Researcher: The target is a response regulatory domain-containing protein from Myxococcaceae: MASKNFLSSLVGRQPRAFGQPHRSHPAGAKTMLTFLFVDEDPRSLAALRRLVRDLPGGKRFARCVEEALALVKEEAPSVVVTGDLLPDGDGLGLLEQVRASHPRTACALHAVMPPLARDITWMDRAAPPSEVHALLRMLGIGAASMGSPR

The starting binder is a nanobody, numbered sequentially along its chain: DVQLVESGGGLVQPGGSLRLSCAASGFTSSLKLMGWFRQAPGKEREFIGAILVIGGSTYYAVSEKGRFTISRDNSKNTLYLQMNSLRPEDTAVYYCAAARLVSVHWMRESGYDYWGQGTLVTVSS

Predicted starting complex, target first:
């Protein structure tokens, strides 16, 4: 294997999707990077929406487990970030369901305390916006570089 | 329960290259993120870059643009830092770090659970 995939270190270089087969999708953003943000608090979602506006990729929002799973069924997200407490379940339970059906989706928990499961990224609610932005950019780049639809 | 040992440091002339290695041992299957930091005399420890263990994506501090490359050999549990075009201001102790959890703190010391003892790189004519 080529041990020098260092070009992956060039941040933000994903081109627009091209070579798309897309009879079933509107507008040619096939395999586009997408984030799903889930939180019961609409103020938290509004803050996240503003914070991530400049990141590449689509952004979708849900306020409960049921809404989140419906969006996942419509189109598998690249990254899911969820609060830990939702009106109809907990965020870790949501992430377990997402990983079971979409093992390539990067999963993060937005919570005061870190998750016990170590394959879930922790987005600390106390973190300043610049650090949250940097984490979300990192997760997006990681998800884009894994890249193939399956 | 995880140990990190850096090697490959030494004296190198300006413009030269050097590859650092970090051998990880112990319960390495728990690691999710690995990174490189450095500390010049009298300065705080500075983030250089990191690699996600799953997927292998790499991330670098803006100041290291293009001169340094991070890679990892999964079969040997070894992290590498390839440094090119070295300058006297690159003189520092270089540290390998690893974390069991990826978090917002991935560019900070507090984001990492395990640290090596460091390897000295001196860039001098």
């Amino acid at each position: 294997m080529a041990s020098k995939n260092f070009l992956s270190s060039l941040v933000g270089r994903q081109p627009r999707a091209f070579g798309q087969p897309h009879r079933s999708h509107p507008a040619g953003a096939k395999t586009m990077l997408t984030f799903l943000f889930v939180d019961e608090d609409p103020r938290s979602l509004a803050a996240l929406r503003r914070l991530v506006r400049d990141l590449p990729g689509g952004k979708r929002f849900a306020r409960c487990v049921e809404e989140a799973l419906a969006l996942v069924k419509e189109e598998a997200p690249s990254v899911v970030v969820t609060g830990d407490l939702l009106p109809d379940g907990d965020g870790l339970g949501l992430l377990e369901q997402v990983r079971a059906s979409h093992p390539r989706t990067a999963c993060a928990l937005h919570a005061v305390m870190p998750p016990l499961a170590r394959d879930i990224t922790w987005m600390d609610r106390a973190a300043p916006p610049s650090e949250v932005h940097a984490l979300l950019r990192m997760l997006g780049i990681g998800a884009a570089s894994m890249g193939s639809p399956r | 329960d995880v140990q990190l040992v850096e090697s490959g440091g030494g004296l190198v002339q300006p413009g030269g290259s050097l590859r650092l290695s970090c051998a990880a041992s112990g319960f390495t299957s728990s690691l999710k993120l690995m990174g490189w930091f450095r500390q010049a005399p009298g300065k705080e420890r500075e983030f250089i870059g990191a690699i996600l263990v799953i997927g292998g994506s790499t991330y670098y501090a803006v100041s290291e643009k293009g001169r340094f490359t991070i890679s990892r050999d999964n079969s040997k549990n070894t992290l590498y830092l390839q440094m090119n075009s070295l300058r006297p201001e690159d003189t520092a102790v270089y540290y390998c770090a690893a974390a069991r959890l990826v978090s917002v703190h991935w560019m900070r010391e507090s984001g990492y659970d395990y640290w090596g003892q460091g390897t000295l790189v001196t860039v001098s004519s």

Modeller: All structures and outcomes here are computed predictions about the interface, not measurements.

Researcher: Binder Ser110, in CDR3, has no stable contact with the target. Is S110E affinity-enhancing, affinity-reducing or neutral?

Modeller: Affinity-enhancing in the prediction, so it is kept. The binder shifts, but Glu110 makes no lasting contact either, leaving the gain unexplained.

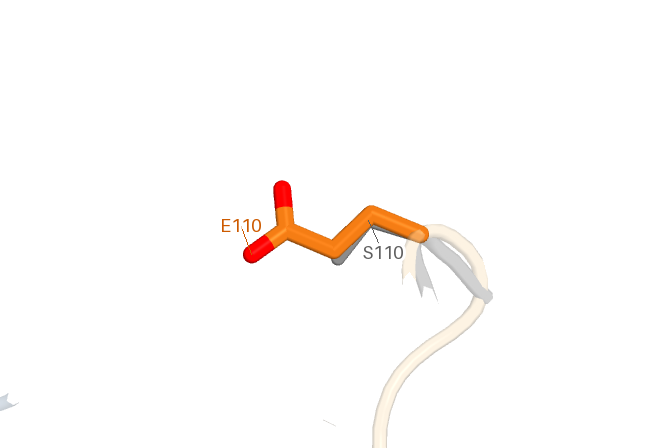
S110E, with the old side chain gray and the new orange; target residues, otherwise blue, are too distant to draw. Throughout, dashed lines are the polar contacts of just the one model drawn; the text goes by what most predictions agree on, which may be fewer bonds.

Researcher: Binder Val102 rests against target Thr121 and forms a backbone hydrogen bond with target Trp122. Does V102P strengthen or weaken binding?

Modeller: It is predicted to weaken it greatly, with no reliable pose. Proline lacks an amide hydrogen and constrains the backbone, probably disrupting CDR3's pairing with the target strand.

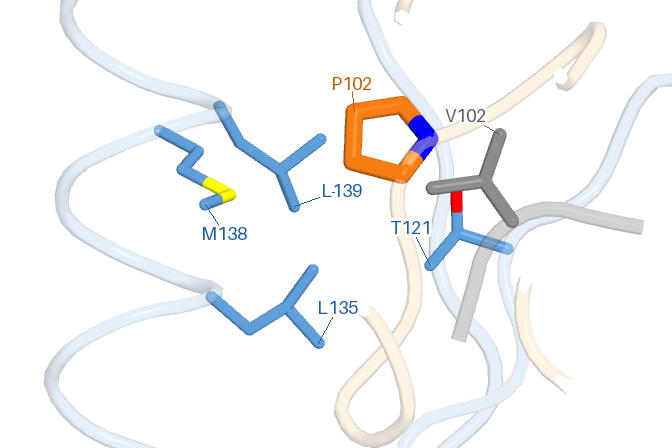
V102P beside target Thr121, Leu135, Met138 and Leu139.

Researcher: Binder Ile54 touches target Met146, and binder Trp106 touches target Ala134 and Met138. What does I54L/W106Y do?

Modeller: It impairs predicted binding. In a shifted pose both positions keep their partners, while Tyr106 adds target Leu135 and a hydrogen bond to target Ala134's backbone. These contacts don't explain the loss.

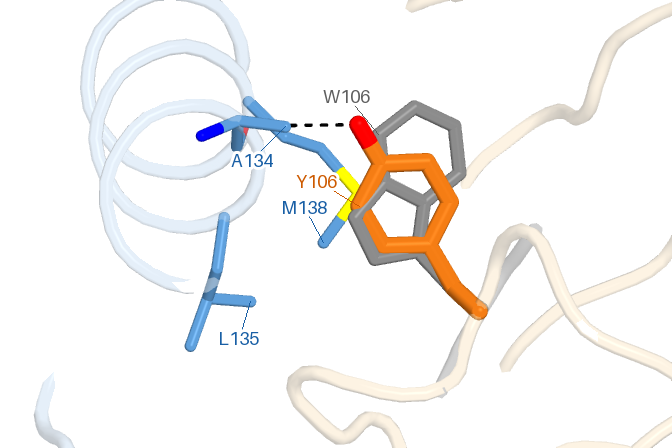
W106Y beside target Ala134, Leu135 and Met138.

Researcher: Binder Arg100 lies near target Arg118. Binder Val104 pairs with target Trp122's backbone and nestles among target Met123, Ala127, Glu131 and Leu135, while binder His105 contacts target Trp122 and Asp124. Is R100S/V104D/H105Y stronger than the best design so far?

Modeller: No, it is predicted to be much weaker, and cannot be placed confidently. Burying aspartate in a largely nonpolar pocket is a plausible cause, though not an isolated one.

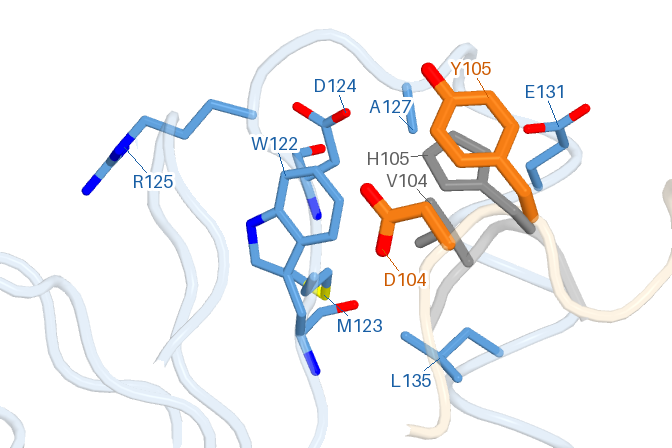
V104D/H105Y laid onto the earlier pose, near target Trp122, Met123, Asp124 and Leu135.

Researcher: Binder Lys32, in CDR1, lies against target Arg118. Does K32E help, hurt or make no difference?

Modeller: It hurts badly in the prediction, leaving no dependable pose. Glutamate might suit arginine, but nearby target Asp119 may repel it.

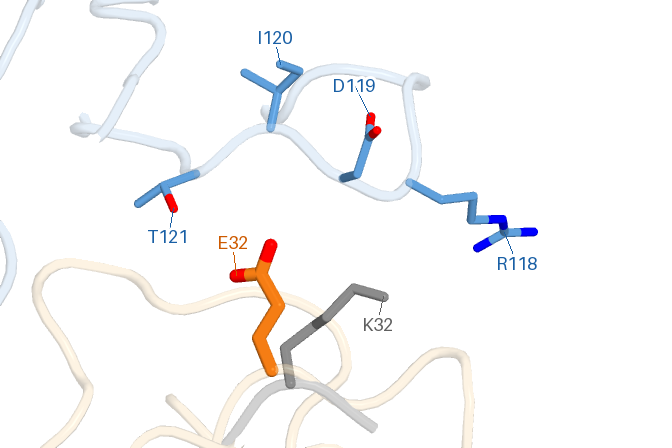
K32E beside target Arg118 and Asp119.

Researcher: Binder Leu52, in CDR2, touches target Met138, and binder Val102 lines the target strand. Is L52G/V102F better, worse or equivalent?

Modeller: A far worse predicted binder, with its placement uncertain. Glycine may remove useful packing, phenylalanine may crowd the strand, or both.

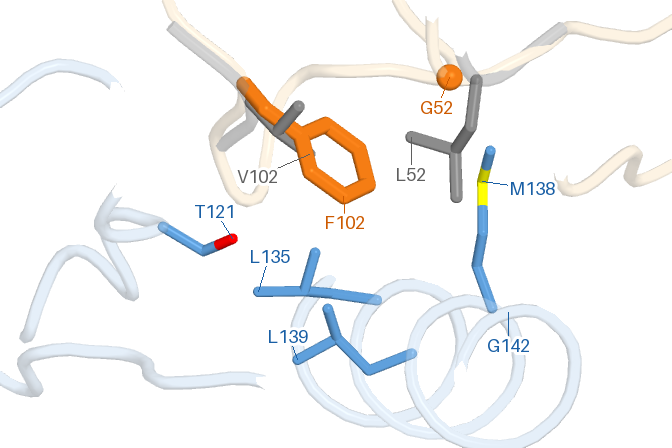
L52G/V102F beside target Thr121, Leu135 and Met138.

Researcher: Binder Gly55 grazes target Ser145. How would you categorise G55E?

Modeller: Affinity-reducing, as modelled. Glu55 reaches target Gly142 and Met146, and its backbone bonds to target Ser145, but the binder shifts and its Ser57 loses that serine. Glycine's small size or flexibility may suit this spot beside the helix.

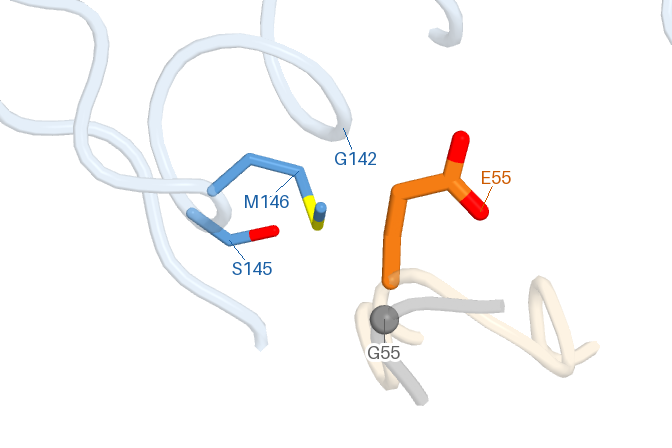
G55E beside target Gly142, Ser145 and Met146.

Researcher: Binder Gly55 and Ser57 adjoin target Ser145, and binder Ser103 touches target Trp122. Does G55D/S57R/S103K strengthen or weaken binding?

Modeller: It is expected to weaken it sharply, and no convincing pose emerges. Larger, charged side chains may not fit where these small ones sit.

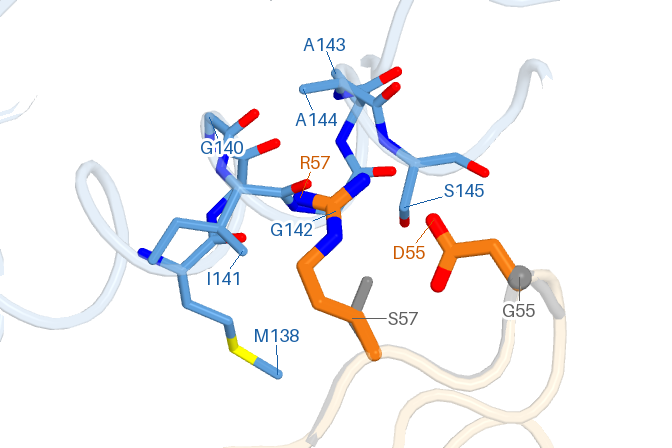
G55D/S57R laid onto the earlier pose, near target Met138, Ile141, Gly142 and Ser145.

Researcher: Binder Val104 occupies the pocket by target Met123 and Leu135. What does V104I do?

Modeller: It severely impairs predicted binding, leaving the pose unresolved. Isoleucine is just one carbon larger and also nonpolar, which suggests a very tight pocket.

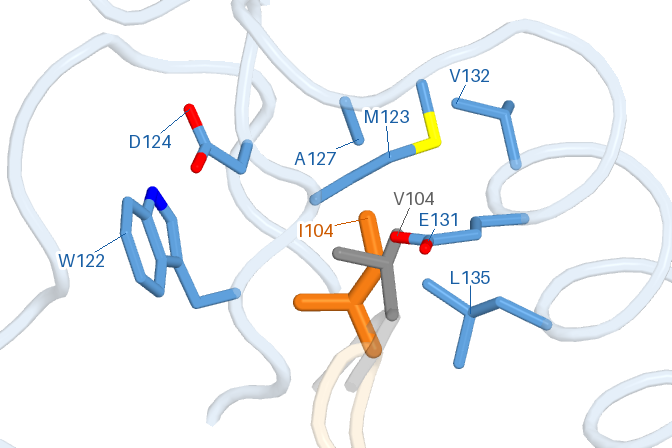
V104I among target Met123, Ala127, Val132 and Leu135.

Researcher: Binder Ser57 bonds to target Ser145. Binder Tyr59 lies on target Met138 and Ile141 and hydrogen-bonds to the helix backbone. Is S57F/Y59K stronger than the best design so far?

Modeller: No, far weaker by prediction, without a trustworthy pose. Phenylalanine may be too bulky, or lysine may suit this nonpolar helix face poorly.

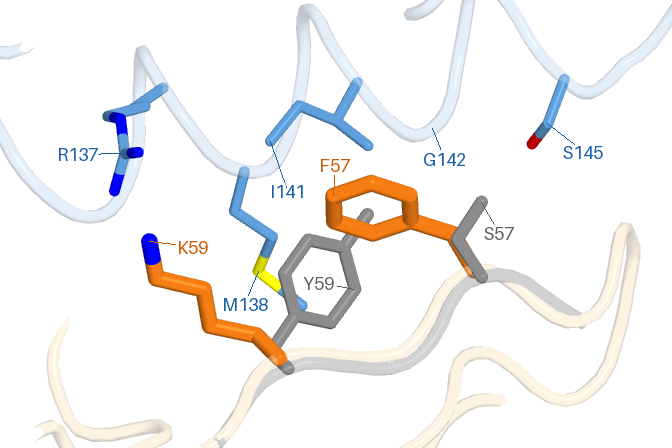
S57F/Y59K laid onto the earlier pose, near target Arg137, Met138, Ile141 and Ser145.

Researcher: Binder Gly55 is beside target Ser145, binder Arg100 near target Arg118, and binder Val104 in the pocket. How do you rate G55E/R100S/V104N?

Modeller: It hurts predicted binding greatly. Asn104 keeps the backbone pairing but loses target Ala127 and Glu131 as the binder shifts. A polar amide in the pocket probably adds to the cost G55E carries alone.

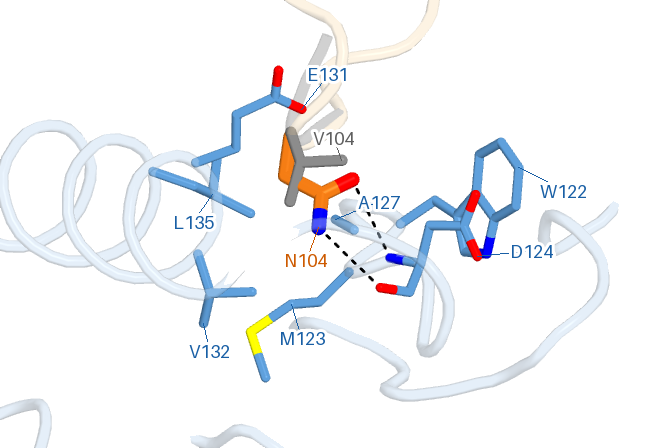
V104N among target Trp122, Met123, Asp124 and Leu135.

Researcher: Binder Tyr59 and Trp106 both touch target Met138, and binder Leu101 touches target Trp122. How do you evaluate Y59I/L101F/W106F?

Modeller: A better predicted binder, so all three carry forward. Ile59 and Phe106 meet target Ala134 and Met138, Phe106 adds target Leu135, and Phe101 moves to target Arg118. The shifted pose also brings binder Leu33 and Leu52 onto target Met138 and Leu139, respectively. Broader nonpolar packing on the helix may be responsible, but no single substitution can be credited.

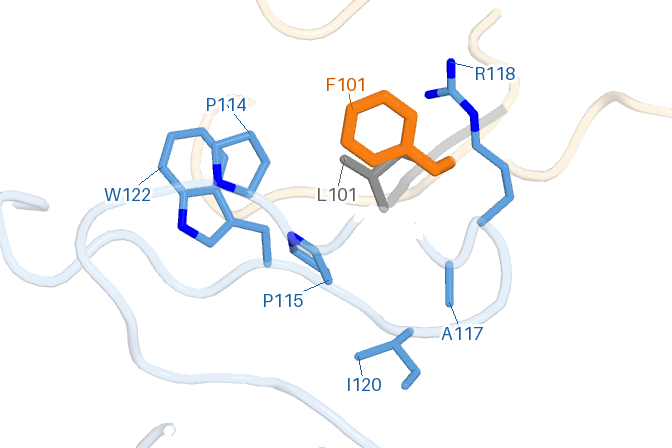
L101F beside target Pro114, Pro115, Arg118 and Trp122.

Researcher: Binder Val104's pocket contacts now include target Asp124 and Val132. Which category does V104Y fall into?

Modeller: Strongly affinity-reducing in the prediction, with no credible placement. An aromatic ring is unlikely to fit where even isoleucine seems too large.

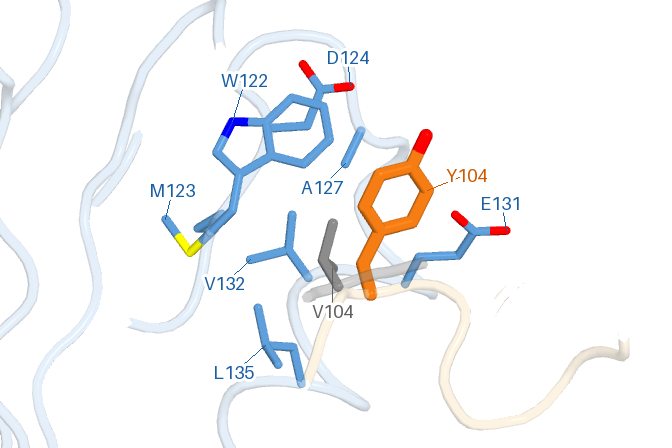
V104Y among target Met123, Asp124, Val132 and Leu135.

Researcher: Binder Ile54 rests on target Met146, and binder Phe101 on target Arg118. Does I54K/F101L strengthen or weaken binding?

Modeller: It is predicted to strengthen it, and becomes the best design so far. Lys54 only brushes target Met146, and the restored Leu101 skims target Trp122 and the preceding loop. Binder Lys32 regains target Arg118, and binder Ser57 bonds to target Gly142's backbone, so the benefit may be indirect.

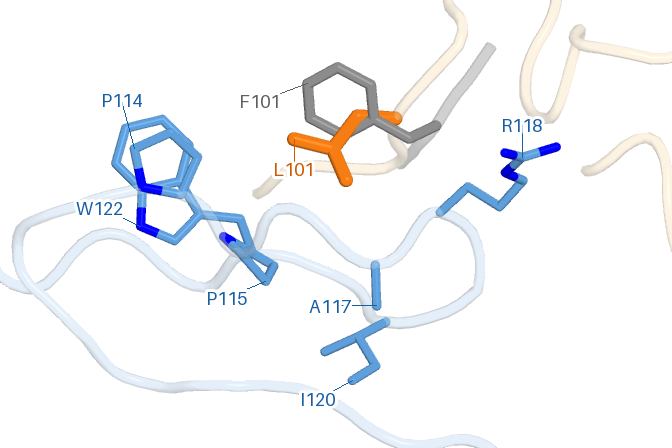
F101L beside target Pro114, Pro115, Ala117, Ile120 and Trp122.

Researcher: Binder Ser57 bonds to the backbone of target Met138 and Gly142, binder Val104 fills the pocket, and binder His105 contacts target Trp122 and Asp124. What does S57V/V104E/H105Y do?

Modeller: It greatly impairs modelled binding. The binder sits differently, with Glu104 out of the pocket, grazing target Arg137 and Ile141, and Tyr105 lacking a steady partner. The pocket probably rejects glutamate's size and charge.

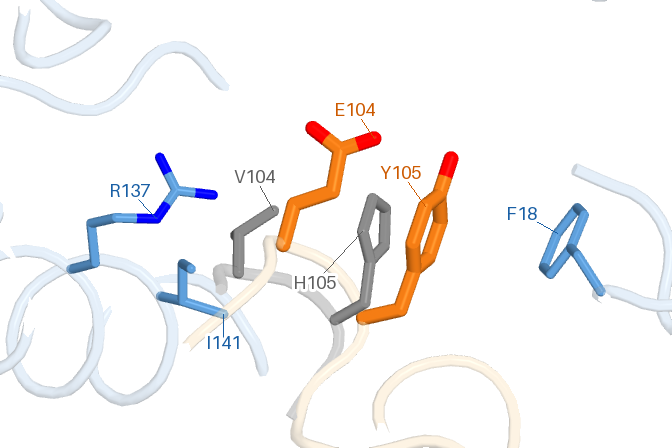
V104E/H105Y near target Phe18, Arg137 and Ile141, with the old binder laid onto the new pose.

Researcher: Binder Lys32 touches target Arg118 and forms a salt bridge with target Asp119. Binder Leu52 and Val102 touch target Met138 and Thr121, respectively. Is K32Y/L52M/V102N stronger than the best design so far?

Modeller: No, it is predicted to be weaker. Met52 adds target Leu139, and Asn102 keeps the backbone pairing while bonding to target Thr121. Tyr32 retains its neighbours but cannot form the salt bridge, which may outweigh those gains.

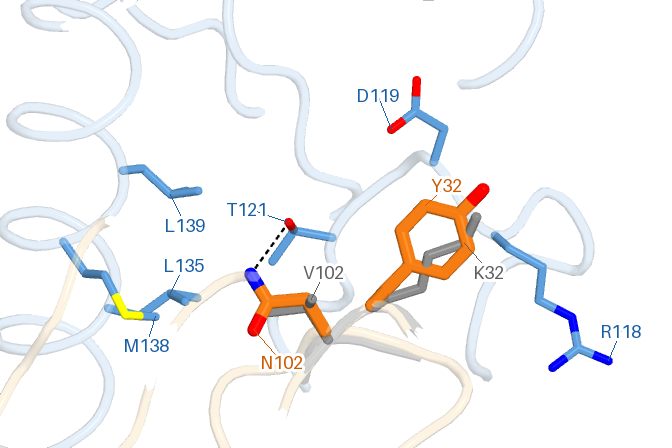
K32Y/V102N near target Arg118, Asp119 and Thr121, with the old binder laid onto the new pose.

Researcher: Binder Ser57 bonds to the target helix, binder Ile59 touches target Ala134, Arg137 and Met138, and binder His105 contacts target Trp122 and Asp124. How do you rate S57V/I59Y/H105Y?

Modeller: It helps predicted binding and is kept. Val57 lies against target Ile141 and Gly142, and Tyr59 against target Ala134 and Met138. Tyr105 preserves histidine's contacts, including the hydrogen bond to target Asp124, and reaches target Ala127. Added packing may explain the joint gain, which also points to V104E as the earlier problem alongside S57V/H105Y.

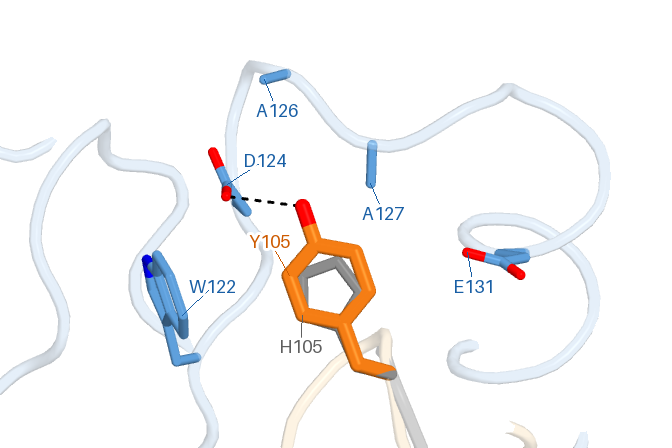
H105Y near target Trp122, Asp124 and Ala127, with the old binder laid onto the new pose.

Researcher: Which design is best overall?

Modeller: The one carrying I54K/S57V/H105Y/W106F/S110E, predicted to bind far better than the start: DVQLVESGGGLVQPGGSLRLSCAASGFTSSLKLMGWFRQAPGKEREFIGAILVKGGVTYYAVSEKGRFTISRDNSKNTLYLQMNSLRPEDTAVYYCAAARLVSVYFMREEGYDYWGQGTLVTVSS

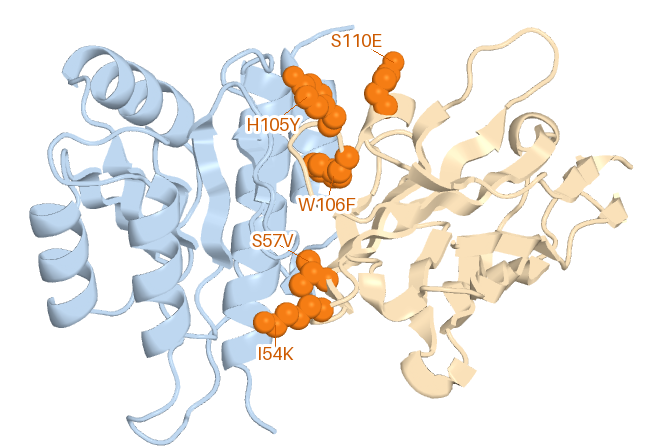
The final complex, target pale blue and binder pale orange, with side chains that differ from the start as orange spheres.

Researcher: What does this target want from a binder?

Modeller: The predictions favor a CDR3 that pairs with target Trp122's backbone through binder Val102 and Val104. Position 104 appears to need a small, nonpolar side chain, since every variant replacing that valine fares far worse.

They also favor nonpolar cover on the target helix around Met138, supplied by binder Leu52, Val57, Tyr59 and Phe106, and a hydrogen-bonding ring at binder position 105, although the evidence here comes from combined substitutions. Binder Lys32 offers a positive charge near target Asp119, and binder Arg108, never varied, pairs with target Glu131.

In the binder, the predictions argue against proline at 102, glutamate at 32 or 55, and extra bulk, polarity or charge at 104.